Student: The target is AP complex subunit sigma, a eukaryotic protein, and the binder is a nanobody. Residue numbers simply count along each chain.
Target sequence: MIHFVLLISRQGKVRLTKWYSPYTQKERSKVIRELSGVILSRAPKLCNFVEWRGHKVVYKRYASLYFCMCIDDADNELEVLEMIHHFVEILDRYFGSVCELDLIFNFHKAYYILDEILICRRASGVEQKKLLLG
Starting nanobody: QVQLQESGGGLVQPGGSLRLSCAASGSSISDDTVGWYRQVPGKERELVATIIDDDSAGFADSARGRFTISRGNAKNTVYLQMNNLKPEDTAVYYCWSMNPALGPDETWGQGTQVTVSS

Modelled complex:
């Protein structure tokens, strides 16, 4: 299960969140603070996932943003990393780049694309990827 | 829960200027993404300008060079300065905000009318 999605800048600013598990507002703030510190402190050559609070966090940096997804230990990190790559690929095609200002200016479309990708993961991926890209 | 109140709309001649204000209450918007949308009757709302927490701003092509967006000193008010207004700028202008840390929860103001006519 994906517990949350988090996009943070290199400076630690939150640009997008999606919460799938029941977190209070106080818990969300603590998650953001702690996880930002962990991910931003990692050397660029380290692998694209880290254990955090009994979960796995899959992350990847694209341009000025870190794309993060928190998952259960039983979940496949490589499938989640592929989802992150796919999300970025669609954003890149829609906006021409995956930069902080494009995400901010197109906020509603970014959330729509994220939701469609998560639905596409549960359904057949090929047909839904064409619809999202069309 | 944040609430937004727009003010500063009105009737102005072509080439004139107006300054719209968006005042937040209930909670701070200093860390929020804040924007101005406008809507002409029968059309969808369109984004005009945005400002983020470090005061970086973005503009629609129709607004670039004529409009500026800023935060007030206390950072709970956002201004849209509109210069060289044209009849096609006539619309209801809505303030919008979203705290990216809280997910896709957005807040809209009730709107302020801007009318540009001679």
């Amino acid at each position: 299960m994906i517990h949350f999605v988090l996009l943070i800048s290199r400076q630690g600013k939150v640009r997008l969140t999606k919460w799938y598990s029941p977190y209070t507002q106080k818990e969300r703030s603590k998650v953001i603070r702690e996880l930002s510190g962990v991910i931003l402190s990692r050397a660029p050559k380290l692998c694209n996932f880290v254990e955090w609070r009994g979960h796995k966090v899959v992350y990847k940096r694209y341009a000025s943003l870190y794309f993060c997804m928190c998952i259960d230990d039983a979940d496949n990190e490589l499938e989640v990393l592929e989802m992150i790559h796919h999300f970025v690929e669609i954003l890149d095609r829609y906006f021409g780049s995956v930069c902080e200002l494009d995400l901010i200016f197109n906020f509603h479309k970014a959330y729509y694309i994220l939701d469609e990708i998560l639905i596409c993961r549960r359904a057949s991926g090929v047909e839904q990827k064409k619809l999202l890209l069309g | 829960q944040v609430q937004l109140q727009e003010s500063g709309g009105g009737l102005v001649q072509p080439g004139g200027s107006l300054r719209l204000s968006c005042a937040a209450s209930g909670s701070s918007i200093s860390d929020d993404t804040v924007g101005w949308y406008r809507q002409v009757p029968g059309k969808e709302r369109e984004l005009v300008a945005t400002i983020i927490d470090d005061d970086s701003a973005g503009f629609a092509d129709s607004a670039r060079g004529r409009f500026t967006i800023s935060r007030g000193n206390a950072k709970n008010t956002v201004y849209l300065q509109m210069n060289n207004l044209k009849p096609e700028d006539t619309a209801v202008y809505y303030c919008w905000s979203m705290n990216p840390a809280l997910g896709p929860d957005e807040t809209w103001g009730q709107g302020t009318q801007v009318t540009v006519s001679s």

Tutor: Every structure and outcome we discuss is computed, not measured, so whether any of these designs really binds is unknown.

Student: The first round makes two changes, T33S in CDR1 and I52F in CDR2. Both old residues rest against the target's I104. How does the pair do?

Tutor: It underperforms the start in silico, so the start remains the running best. Neither new side chain gets a pose the model trusts. Phe is bulkier than Ile and may crowd the spot, while Ser offers less greasy surface than Thr; the pair can't say which matters more.

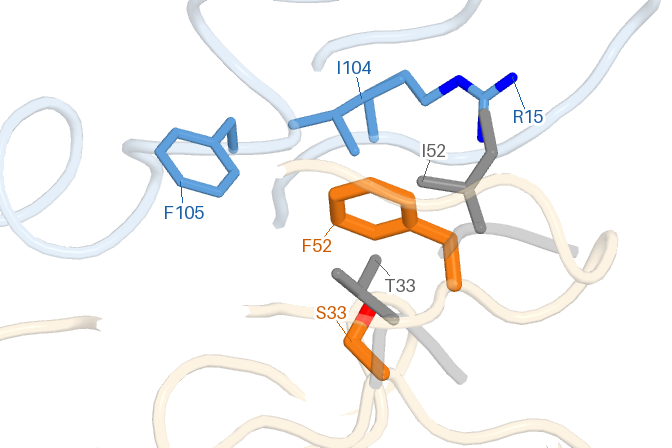
Close-up of T33S and I52F on the binder, old side chains gray and new ones orange, with the target's R15, I104 and F105 in blue. Here and below, any dashes link polar atoms that lie close in one sampled model; some don't hold up in repeat predictions, and the text doesn't count them.

Student: Next come D53E in CDR2 and P100F in CDR3. D53 forms a salt bridge with the target's R15. P100 lies against the target's V14 and R15, and its backbone hydrogen-bonds to T17. Does a longer acid plus an aromatic ring help?

Tutor: No, this pair underperforms the running best in silico and is dropped. Both new side chains are placed without confidence. Since Glu keeps the negative charge, the much larger Phe may be the harder fit, but the round doesn't separate them.

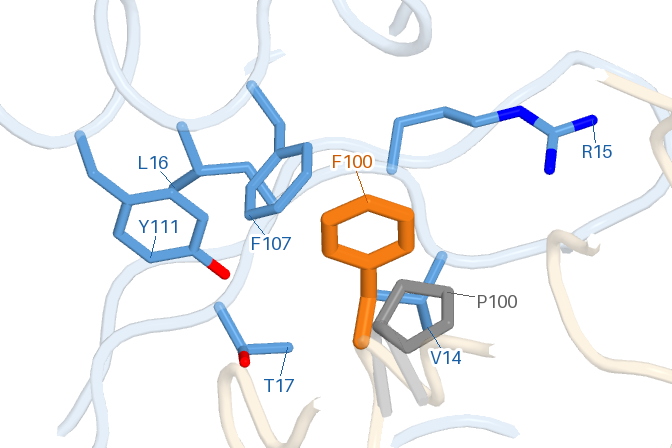
Close-up of P100F on the binder, with the target's V14, R15, L16, T17, F107 and Y111.

Student: Suppose P100 becomes polar instead: P100Q, together with E106N, also in CDR3. E106 hydrogen-bonds to the target's H108 and lies against it.

Tutor: That combination underperforms in silico too, and the start still stands. The model is unsure where Q100 and N106 sit. Asn is shorter than Glu and uncharged, so it may serve H108 less well, though P100Q could equally be to blame.

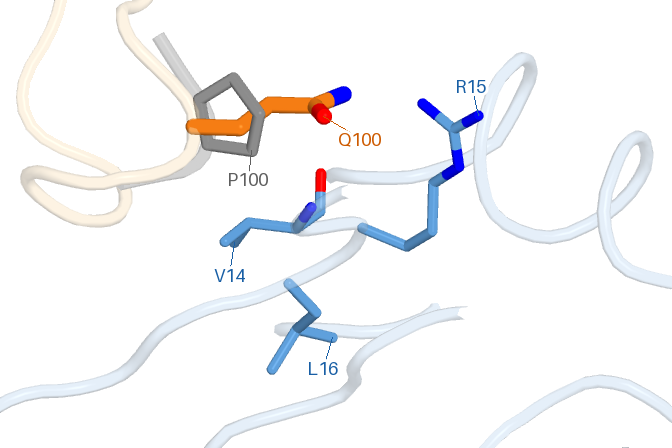
Close-up of P100Q on the binder, with the target's V14, R15 and L16.

Student: Back to the first two positions, now with T33I and I52L. The old T33 and I52 both touch the target's I104. What do two greasy, unbranched-or-branched swaps do?

Tutor: This version outperforms the start in silico by a wide margin and becomes the running best. I33 stays on I104, while L52 now reaches the target's L101. Nearby, the binder's L47 and T50 gain contact with I104, and T50 also meets F105. A likely reason is that Ile suits this oily patch better than the more polar Thr, though the two changes arrive together.

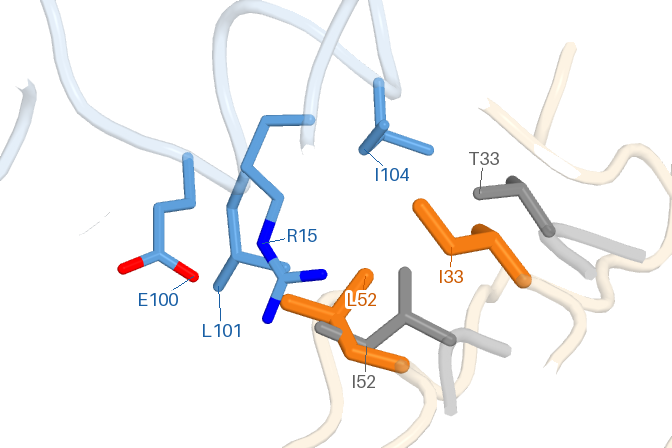
Close-up of T33I and I52L on the binder, with the target's R15, E100, L101 and I104.

Student: The next round pairs M98F with D105E, both in CDR3. M98 packs against the target's F107; D105 has no steady contact with the target.

Tutor: The pair outperforms the running best in silico and is carried forward. F98 keeps F107 and adds I104, whereas E105 still touches nothing steadily. An aromatic ring probably suits this aromatic, greasy surface, but any share due to D105E is untested.

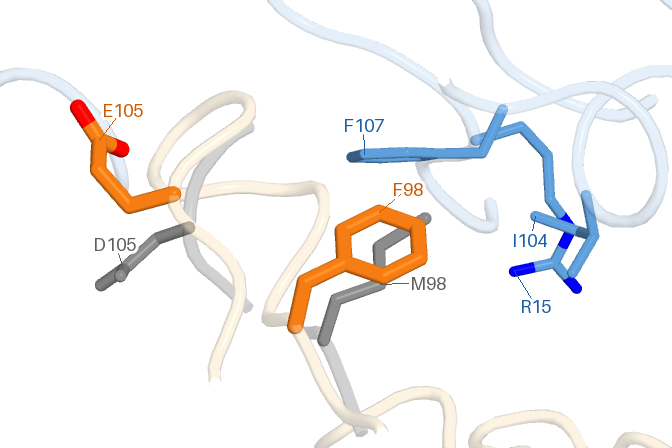
Close-up of M98F and D105E on the binder, with the target's R15, I104 and F107.

Student: Now a single change, G103S in CDR3. The backbone of G103 hydrogen-bonds to the target's T17. Can a small hydroxyl be added there?

Tutor: In silico it underperforms, so G103 stays. S103 loses that bond and only grazes the target's Q25. Its neighbor L102 lets go of Q25 and R28, and A101 trades a backbone bond to W19 for contact with V14. Even a small side chain may disturb how this stretch of loop settles.

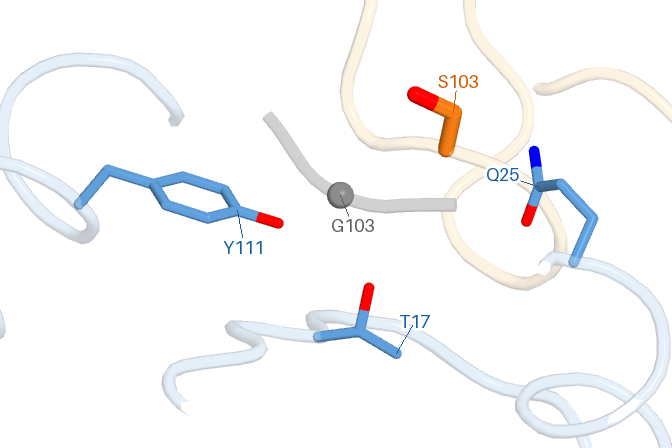
Close-up of G103S on the binder, with the target's T17, Q25 and Y111.

Student: What about more grease in CDR2, with D53F and G58L? D53 holds its salt bridge to the target's R15, and G58 makes only slight contact with L101 and F105.

Tutor: The result far underperforms the running best in silico, and both changes are discarded. Neither new side chain is placed reliably. Phe has no charge with which to answer R15, a plausible cost, though G58L may contribute as well.

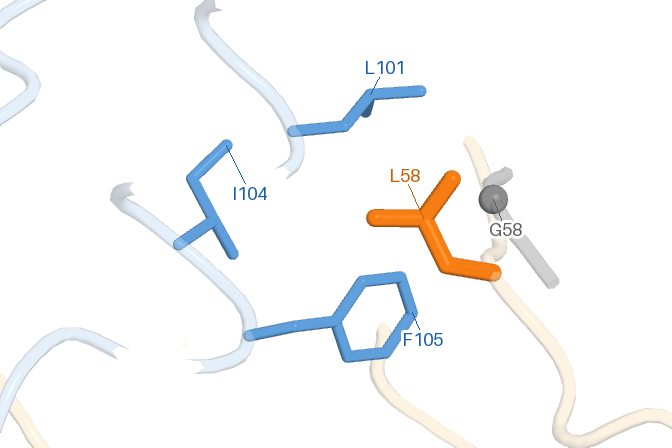
Close-up of G58L on the binder, with the target's L101, I104 and F105.

Student: T50H is another lone change in CDR2. T50 currently touches the target's I104 and F105. Is His too polar for that spot?

Tutor: Apparently not: T50H outperforms the running best in silico and replaces it. H50 gives up I104 but stays on F105, where the binder's I33 and W96 now join it. A101 also meets V14, while L47 loses I104, A101 loses W19 and L102 loses Q25. The aromatic ring of His may pair well with F105.

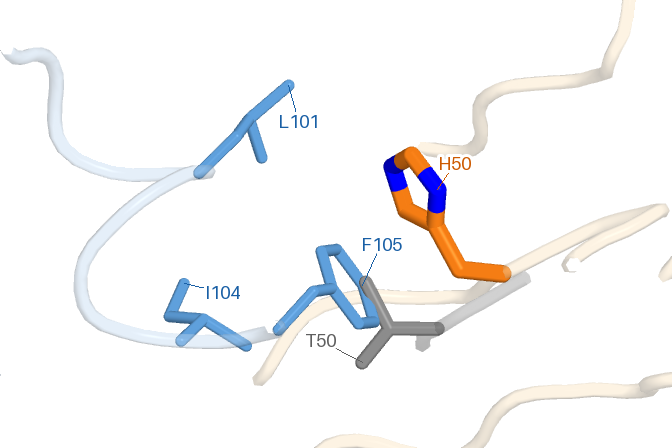
Close-up of T50H on the binder, with the target's L101, I104 and F105.

Student: Then G103P and P104I, side by side in CDR3. In the running best, G103 only brushes the target's T17 and Y111, while P104 packs on F107 and Y111.

Tutor: Together they underperform in silico, and the running best is unchanged. I104 on the binder keeps both of P104's contacts, but P103 shifts toward the target's Q25 and R28, and P100 loses its backbone bond to T17. That suggests position 103 is the more sensitive one, without proving it.

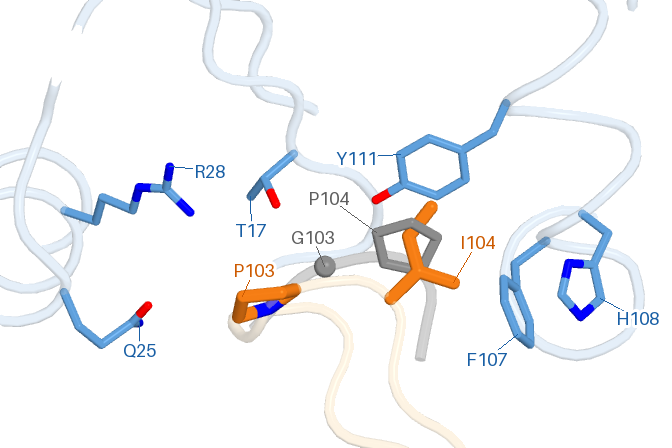
Close-up of G103P and P104I on the binder, with the target's T17, Q25, R28, F107, H108 and Y111.

Student: Let me try L52F with P104V. L52 packs on the target's L101 and F105, and P104 on F107 and Y111.

Tutor: This one falls far short of the running best in silico, so L52 and P104 both remain. The model can't settle either new side chain. Phe at 52 has now failed in two different pairings, which fits the idea that it is too bulky there, but P104V shares the blame here.

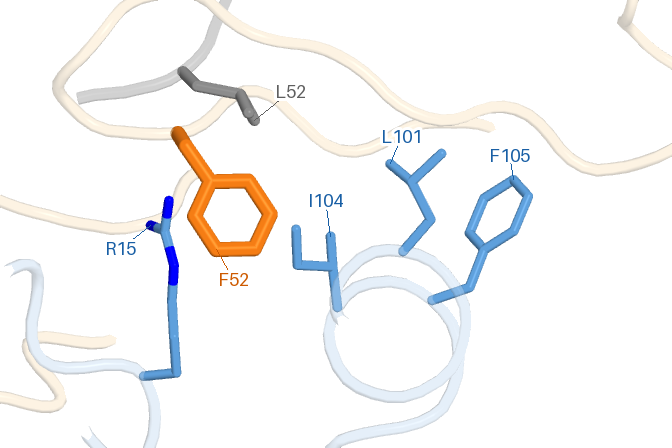
Close-up of L52F on the binder, with the target's R15, L101, I104 and F105.

Student: P100R comes alone. P100 still rests on the target's V14 and R15, with its backbone bonded to T17. Could a long, charged side chain find extra partners?

Tutor: It finds them, yet far underperforms the running best in silico and is rejected. R100 keeps the old contacts, bonds to the backbone of V14, touches I104 and forms a salt bridge with the target's E100. However, it also sits near R15, a like charge, and D53 loses its own salt bridge to R15. That repulsion may outweigh the gains. Elsewhere, F98 loses I104 and P104 loses F107.

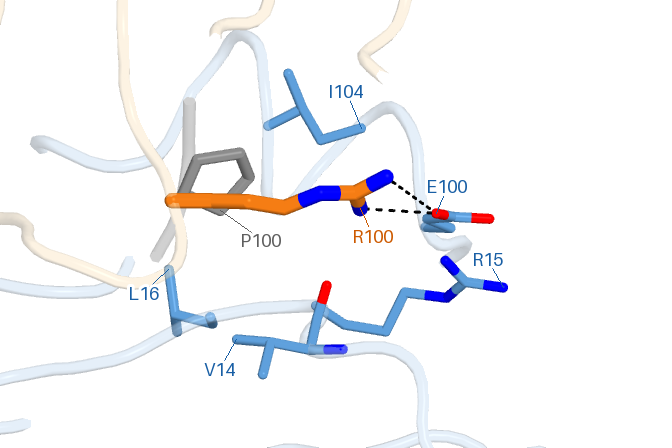
Close-up of P100R on the binder, with the target's V14, R15, L16, E100 and I104.

Student: Consider H50T, which undoes an earlier change, plus F98I. H50 packs on the target's F105, and F98 on I104 and F107.

Tutor: The pair far underperforms the running best in silico, so H50 and F98 stay. T50 touches I104 and F105, but I98 keeps only F107. Around them, I33 and W96 lose F105 and P104 loses F107. Both changes remove an aromatic ring from an aromatic-rich surface, a likely cost, though their shares are unknown.

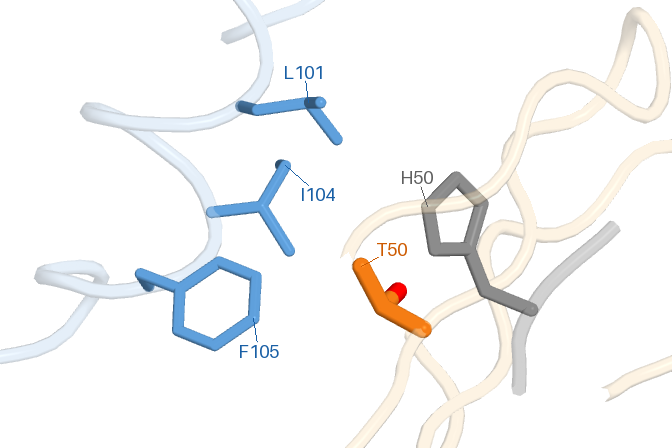
Close-up of H50T on the binder, with the target's L101, I104 and F105.

Student: D53A isolates a position we have only seen changed in company. D53 now packs on the target's K13 and keeps its salt bridge with R15.

Tutor: Alone, it far underperforms the running best in silico, and D53 is kept. A53 has no steady contact with the target, and L52 loses L101. Ala can't offer the negative charge that K13 and R15, both positive, appear to favor.

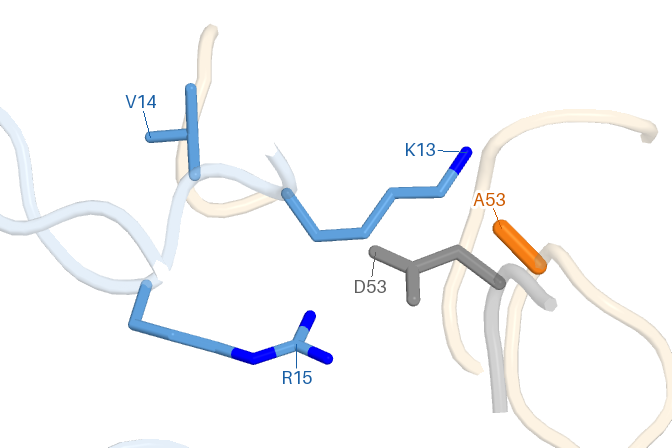
Close-up of D53A on the binder, with the target's K13, V14 and R15.

Student: Now L102F with G103N in CDR3. Both old residues make only slight contacts: L102 with the target's T17 and Q25, G103 with T17 and Y111.

Tutor: They underperform in silico, and the running best holds. Oddly, contacts increase: F102 packs on Q25 and its backbone bonds to T17, while N103 hydrogen-bonds to R28. The contacts don't explain the result.

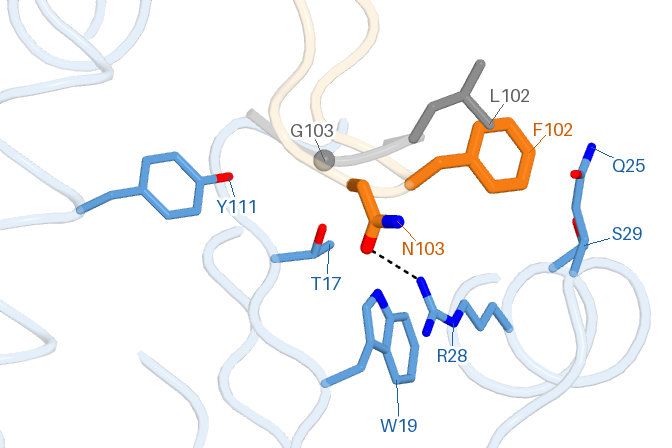
Close-up of L102F and G103N on the binder, with the target's T17, W19, Q25, R28, S29 and Y111.

Student: With R15 nearby, would an acid do better at 100? The round is P100E with P104L. P100 touches V14 and R15 and bonds to T17 through its backbone; P104 packs on F107 and Y111.

Tutor: That pair far underperforms the running best in silico and is not adopted. E100 on the binder keeps only V14, while L104 holds both of P104's contacts. F98 also loses I104, and A101 loses V14. The lost contacts around 100 are the likelier problem, so charge alone doesn't explain why Pro is preferred.

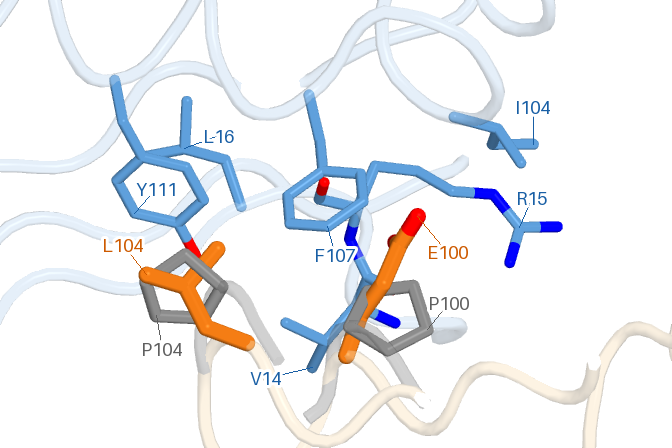
Close-up of P100E and P104L on the binder, with the target's V14, R15, L16, I104, F107 and Y111.

Student: Which design is the overall best, then?

Tutor: The one carrying T33I, T50H, I52L, M98F and D105E, which outperforms the start in silico by a wide margin.
Final design: QVQLQESGGGLVQPGGSLRLSCAASGSSISDDIVGWYRQVPGKERELVAHILDDDSAGFADSARGRFTISRGNAKNTVYLQMNNLKPEDTAVYYCWSFNPALGPEETWGQGTQVTVSS

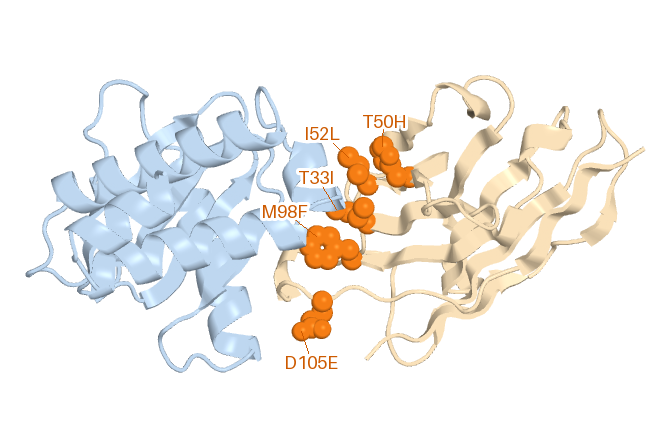
The whole final complex, target pale blue and binder pale orange, with the side chains that differ from the start as orange spheres.

Student: So what does this target want from a binder?

Tutor: The predictions favor a greasy, partly aromatic face against the target's L101, I104, F105 and F107. On the binder, that means Ile at 33, Leu at 52, His at 50 and Phe at 98, with L47 and W96 beside them on F105. Only T50H was tested alone; the others came in pairs. Phe at 52 is best avoided.

Beside that patch, K13 and R15 call for an acid. Asp at 53 is the clearest case, since D53A alone costs a great deal, and Glu and Phe there also lost, in pairs.

At 100, keep Pro against V14 and R15. Arg failed alone, and Phe, Gln and Glu failed in company. Keep Gly at 103, where Ser failed alone and Pro and Asn in pairs. P104, on F107 and Y111, and E106, on H108, are also worth keeping, though less certainly, because their replacements were never tested alone. Finally, don't judge a change by its new contacts alone: P100R gained several and still fell far behind.